Substitutions in a minibinder against an AMP-binding protein

The target is an AMP-binding protein from Gammaproteobacteria, possibly a single domain of it. The binder has 92 residues. Every structure and binding outcome here is computed, and none comes from measurement.

Target sequence: FGEQTLSYGELNRRANQLAHKLIERGVGPDVLVGIAVERSLDMVVGLLGILKAGGAYVPLDPGYPEDRLSHMFADSGITLLLTQAHLREVLPIPAAIECLELDELALASYSGANPGVAVAPQNLAYVIYTSGSTGKPKGTLLPHQNVVR

Starting binder: DDDDEDEEIEERVIAAAERLARLLRRAKRGGLDGEIPINELIDIMAEFLELSQNPYAVKAISSFLYYLFNNPATIDEITHRIGNRTATFSMR

In silico complex, binder last:
Amino acid sequence: FGEQTLSYGELNRRANQLAHKLIERGVGPDVLVGIAVERSLDMVVGLLGILKAGGAYVPLDPGYPEDRLSHMFADSGITLLLTQAHLREVLPIPAAIECLELDELALASYSGANPGVAVAPQNLAYVIYTSGSTGKPKGTLLPHQNVVR
Amino acid sequence: DDDDEDEEIEERVIAAAERLARLLRRAKRGGLDGEIPINELIDIMAEFLELSQNPYAVKAISSFLYYLFNNPATIDEITHRIGNRTATFSMR
Repeated sequence: FGEQTLSYGELNRRANQLAHKLIERGVGPDVLVGIAVERSLDMVVGLLGILKAGGAYVPLDPGYPEDRLSHMFADSGITLLLTQAHLREVLPIPAAIECLELDELALASYSGANPGVAVAPQNLAYVIYTSGSTGKPKGTLLPHQNVVR
Repeated sequence: DDDDEDEEIEERVIAAAERLARLLRRAKRGGLDGEIPINELIDIMAEFLELSQNPYAVKAISSFLYYLFNNPATIDEITHRIGNRTATFSMR
């Protein structure tokens, strides 16, 4: 059990390699990428790769009923989906959506360095508040815009 | 009264973020060979994906993960603040 480990650097490297491939495919700010994967290291790398490319992920739980997934695919506006080979065979993926099978991608030739920042820190927005009655709001990382109001 | 569905989701997001912060802080103590238990990382990220079905939660989660993994110089400070409950997230 808990004997399998991965260094932070190796995780970061794998996520960066995927991000570079996604950037080649046109992923960047405001570009939606679907992710329909089972629990796995590929799931982690896929999610981080989308974010590091500057894209936005659309979660598509492969455990949902087929008719629900069909509606979500049609409604999502995605043209690119990260998935896994066995799921691609059973998920109701429209032909117009290009699939990348995370468990079969060859990424070794891609850079493991953080992508050149197409999304500067000031384009990131999150609001940090302490919870409950004991803390103060902590908006220390409100870089630029469109925060939760 | 603040015990609606959004508050419950926010609490789960905060809990998953705290768990990730503690995991990364432990790995960072190991230096270049700081190891992350794969199964625990998968569990945390699966929780984030489940919560991301909520459109407000996905925004907070995306921002947190992007910042945490693209700003390595600040990982220690952010994971410390989250781990000590001096930072939270808002979905609103």

The site combines a strand edge with a largely hydrophobic surface. Binder G34, I36 and I38 form backbone hydrogen bonds with target Y8, L6 and Q4, while the binder's second and third helices cover target M43, V44, L47, L48, L51 and Y57. Each mutant is made from, and compared with, the best design so far.

Binder Y67, in the third helix, rests against target L124. Does Y67S increase binding, decrease it or leave it unchanged?

Prediction: Essentially unchanged. The binder shifts and the small serine only grazes L124, suggesting that the ring is dispensable in this design.

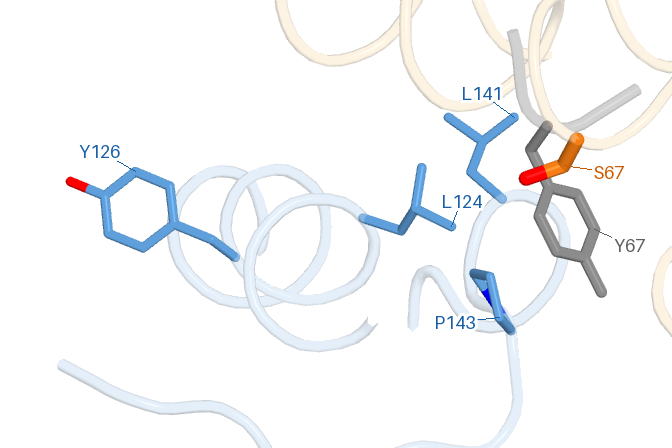
Y67S near target L124, Y126, L141 and P143, with the old side chain gray, the new one orange and target residues blue. Dashes in these pictures mark polar contacts in a single prediction; a bond that most other predictions lack is treated as absent in the text.

Binder S52, in the second helix, hydrogen-bonds to and lies against target Y57. Binder L65, in the third, touches target L51. Is S52E with L65F harmful or helpful?

Prediction: Very harmful, apparently. E52 leaves Y57 for target P59 and a hydrogen bond to Y64, while F65 reaches target L47, L48 and L51. Binder M45 and A46 lose contact with target L48 and M43. The larger side chains may unseat the second helix, though neither can be blamed alone.

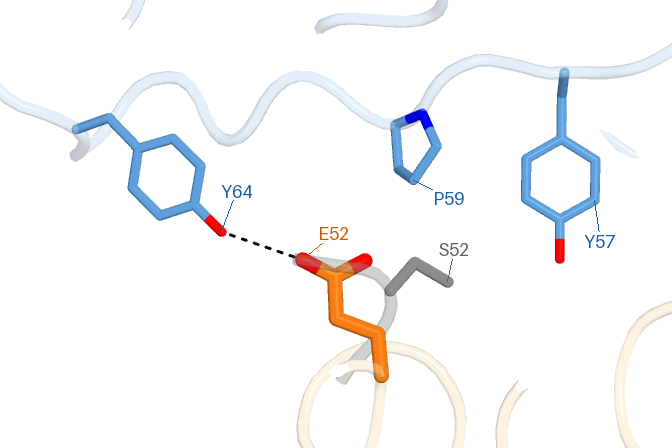
S52E beside target Y57, P59 and Y64.

Binder I78, in a strand, brushes target L141, and loop residue M91 has no lasting contact. Does the I78V, M91Q mutant bind more tightly?

Prediction: No, binding is about the same. Neither new residue holds onto the target, so both positions seem peripheral.

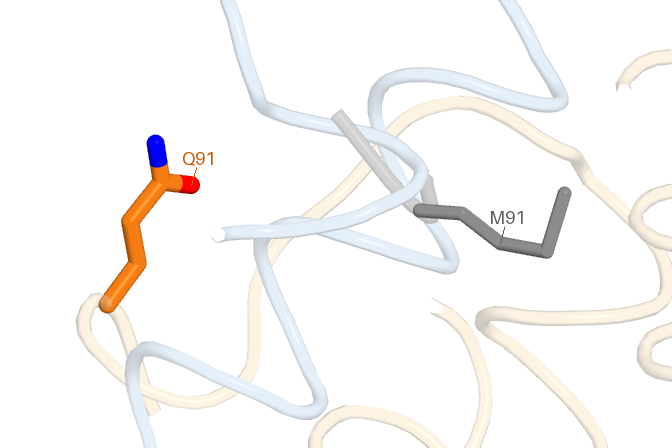
M91Q, with the old binder laid onto the new pose and no target residue close enough to draw.

Binder A87, in the third strand, sits against target I128. What affinity change is expected for A87L?

Prediction: None to speak of. Leucine only skims target I128 and T130 in a shifted pose, so its extra bulk appears to find no pocket.

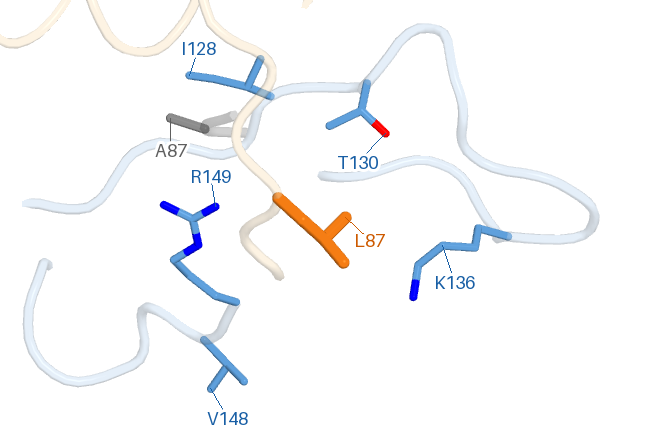
A87L near target I128, T130, K136, V148 and R149, with the old binder laid onto the new pose.

Binder D43, in the second helix, forms a salt bridge with target R39. Does D43L push affinity up or down?

Prediction: Neither direction, it seems. Leucine gives up the bridge and hardly meets R39. The charge pair may be worth little because water competes for both partners.

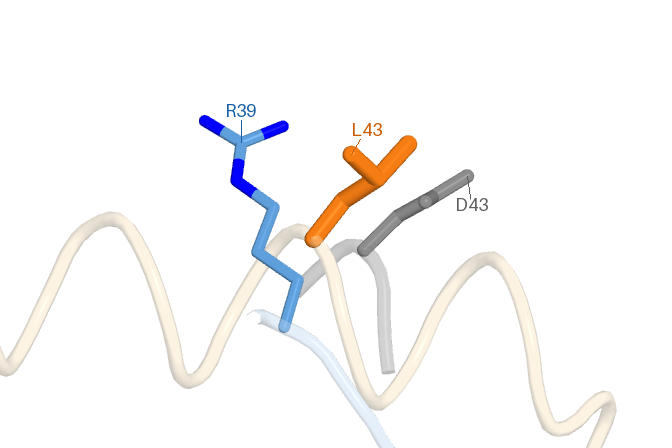
D43L beside target R39.

Binder F89, in the third strand, leans on target Y126. Should F89D go into an affinity-maturation round?

Prediction: Optional; binding seems unaffected. Aspartate makes no steady contact, which suggests that this strand's aromatic packing contributes little.

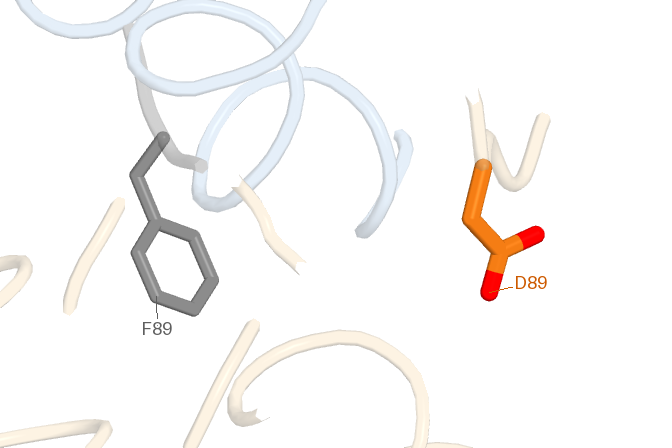
F89D, with the old binder laid onto the new pose and no target residue close enough to draw.

Binder P37, in the first strand, lightly touches target Q4 and T5, and binder Y67 contacts target L124. Is binding increased, decreased or unchanged by P37E with Y67F?

Prediction: Roughly unchanged. F67 keeps the L124 contact without the hydroxyl. E37 lies against target E3, an approach of like charges that the pair appears to tolerate.

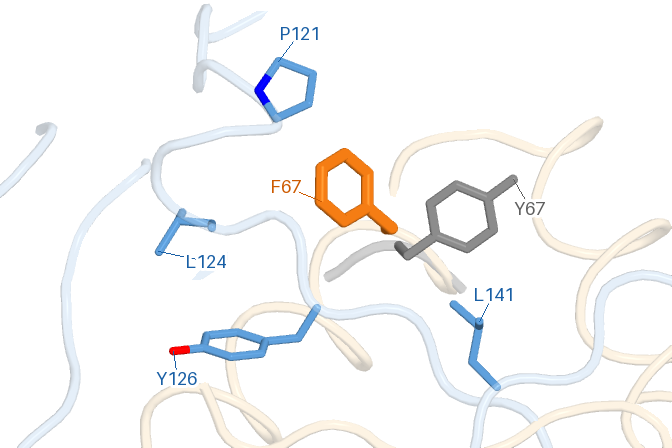
Y67F near target P121, L124, Y126 and L141.

Binder D43 still pairs with target R39. Is D43Y harmful or helpful?

Prediction: Neither, apparently. Tyrosine finds no stable partner. Together with D43L, this suggests the salt bridge is optional.

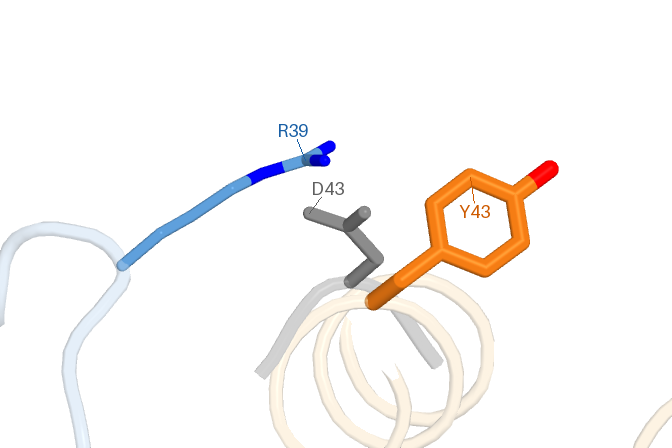
D43Y beside target R39.

Binder L24, in the first helix, presses on target Y8, and binder Y67 on target L124. Does the L24A, Y67F mutant bind more tightly?

Prediction: No; binding is weaker. Neither new side chain keeps a steady contact. Since Y67F was tolerated alongside P37E, lost hydrophobic cover on Y8 is the likelier cause, but L24A is not tested alone.

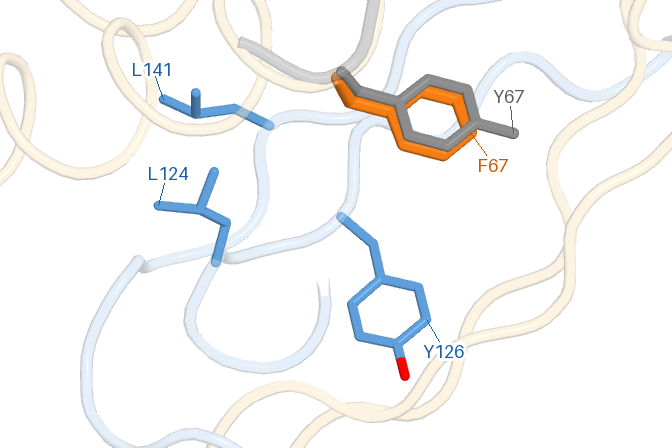
Y67F near target L124, Y126 and L141.

Binder P72, in the loop after the third helix, just reaches target N114. What is the expected affinity change for P72L?

Prediction: An increase. L72 settles against target Y8. As the pose shifts, binder L32 also meets Y8 and gains packing and a backbone hydrogen bond with target G9, while binder F69 loses its Y8 packing and its bond to target K52. Leucine's branched, nonpolar side chain plausibly helps bury the tyrosine ring. P72L is carried forward into the best design so far.

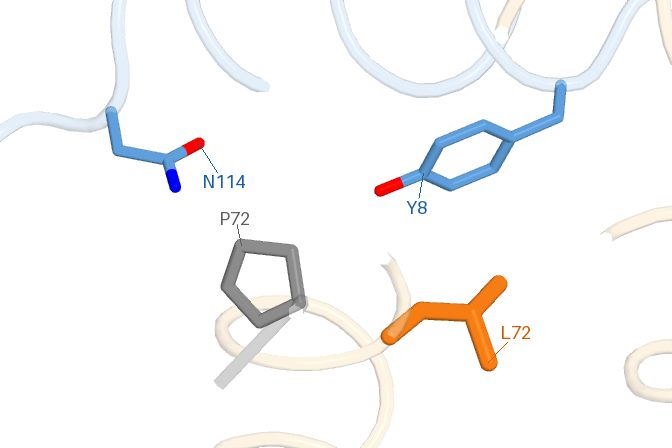
P72L beside target Y8 and N114.

Binder I61, in the third helix, grazes target Y57, and binder H80, in a strand, grazes target Y126. Would you expect I61R with H80I to move affinity up or down?

Prediction: Down. R61 still only brushes Y57, and I80 has no regular contact. Binder S52 and Q53 lose their hydrogen bonds to target Y57 and Y64. A long, charged side chain may disturb this patch, although the two substitutions cannot be separated.

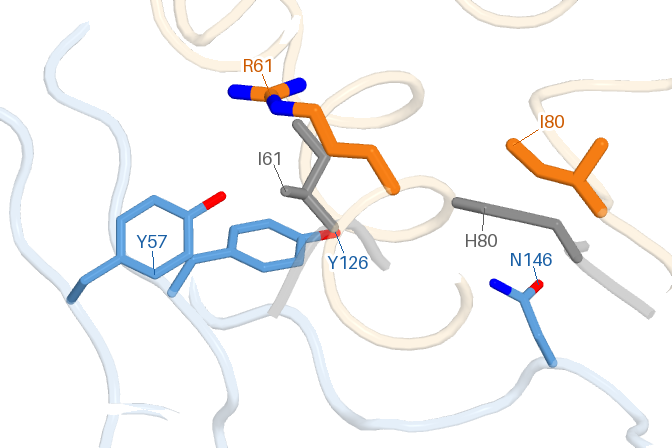
I61R and H80I near target Y57, Y126 and N146.

Binder Q53, in the second helix, touches target P59 and Y64 and hydrogen-bonds to the latter. Should Q53R be included in affinity maturation?

Prediction: Optional; binding looks much the same. Arginine keeps P59 and exchanges Y64 for a salt bridge with target D61, perhaps an even trade of polar interactions.

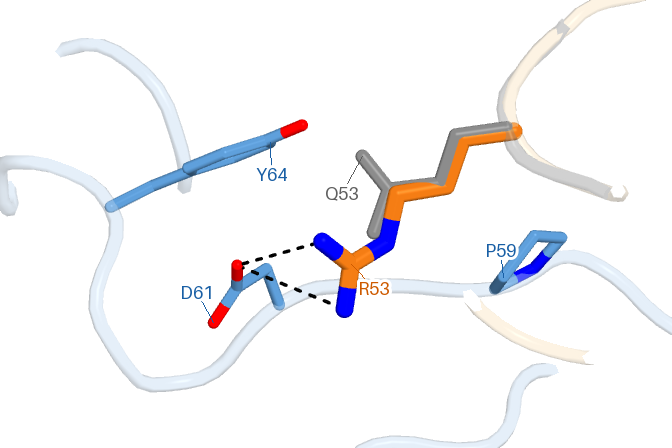
Q53R near target P59, D61 and Y64, with the old binder laid onto the new pose.

Binder N54, in the loop after the second helix, has no consistent target contact. Classify the effect of N54P on binding as increased, decreased or unchanged.

Prediction: Decreased. Proline reaches target T130, but binder M45, Q53 and S63 lose their packing with target L48, Y64 and Y126, despite new contacts elsewhere. Its constrained backbone may reposition the flanking helices.

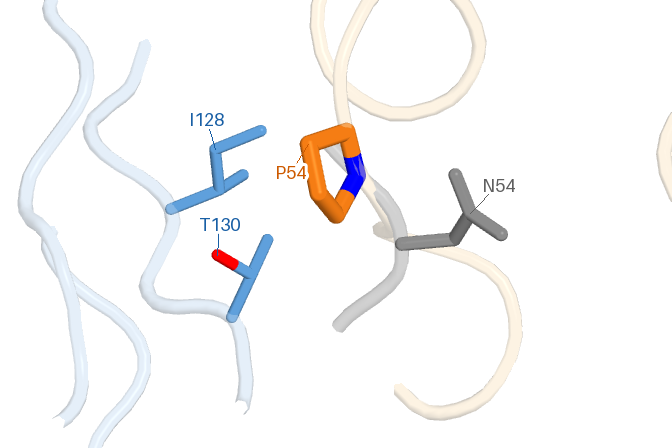
N54P near target I128 and T130, with the old binder laid onto the new pose.

Binder K59, in the third helix, skims target N123, and loop residue A73 skims target Y8. Is K59R with A73L harmful or helpful?

Prediction: Helpful, apparently. L73 lies against Y8, binder F69 gains a backbone hydrogen bond to Y8, and R59 has no persistent contact. More nonpolar cover on the ring is a plausible reason, though neither substitution is isolated. Both join P72L in the best design so far.

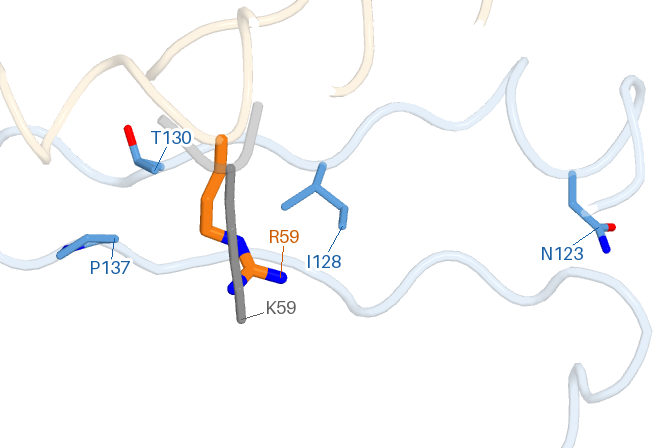
K59R near target N123, I128, T130 and P137.

Binder Y67 now contacts both target P121 and L124. Does the Y67M mutant bind more tightly?

Prediction: No; it binds more weakly. Methionine leaves both and only brushes target Y126. The pose moves, and binder L32 and F69 lose interactions with target Y8, as does binder N70 with target K52. Serine was tolerated earlier, so the ring may matter only in this later design, or methionine may be a particularly poor fit.

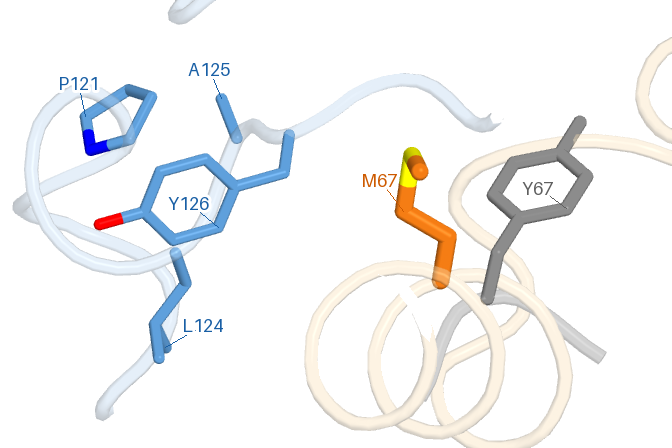
Y67M near target P121, L124, A125 and Y126.

The best design overall carries K59R, P72L and A73L. It is predicted to bind better than the start, and its interface is modelled with confidence.

Final binder: DDDDEDEEIEERVIAAAERLARLLRRAKRGGLDGEIPINELIDIMAEFLELSQNPYAVRAISSFLYYLFNNLLTIDEITHRIGNRTATFSMR

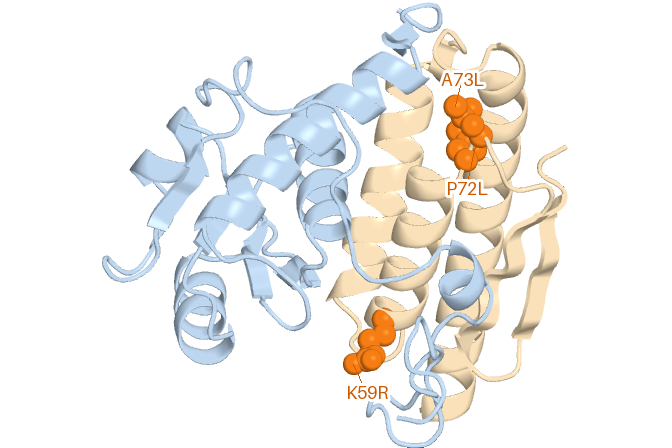
The final complex, with the target pale blue, the binder pale orange and side chains that differ from the start as orange spheres.

The predictions favor nonpolar side chains around target Y8, especially leucine at binder 72 and probably at 73, with L24 retained. The modelled interface also rests on backbone pairing from binder 32, 34, 36 and 38 to target G9, Y8, L6 and Q4, and on hydrophobic binder L41, M45, L49, L65, Y66 and F69 covering target M43, V44, L48 and L51. Apart from L65, those positions are untested.

Near target Y57 and Y64, the predictions favor keeping the small, polar S52 and nonpolar I61, with glutamine or arginine at binder 53. Tyrosine is the safer choice at 67. Binder 43, 78, 87, 89 and 91 tolerate the substitutions tried. The changes to avoid, on these predictions, are N54P, Y67M and the pairs L24A with Y67F, I61R with H80I and, above all, S52E with L65F.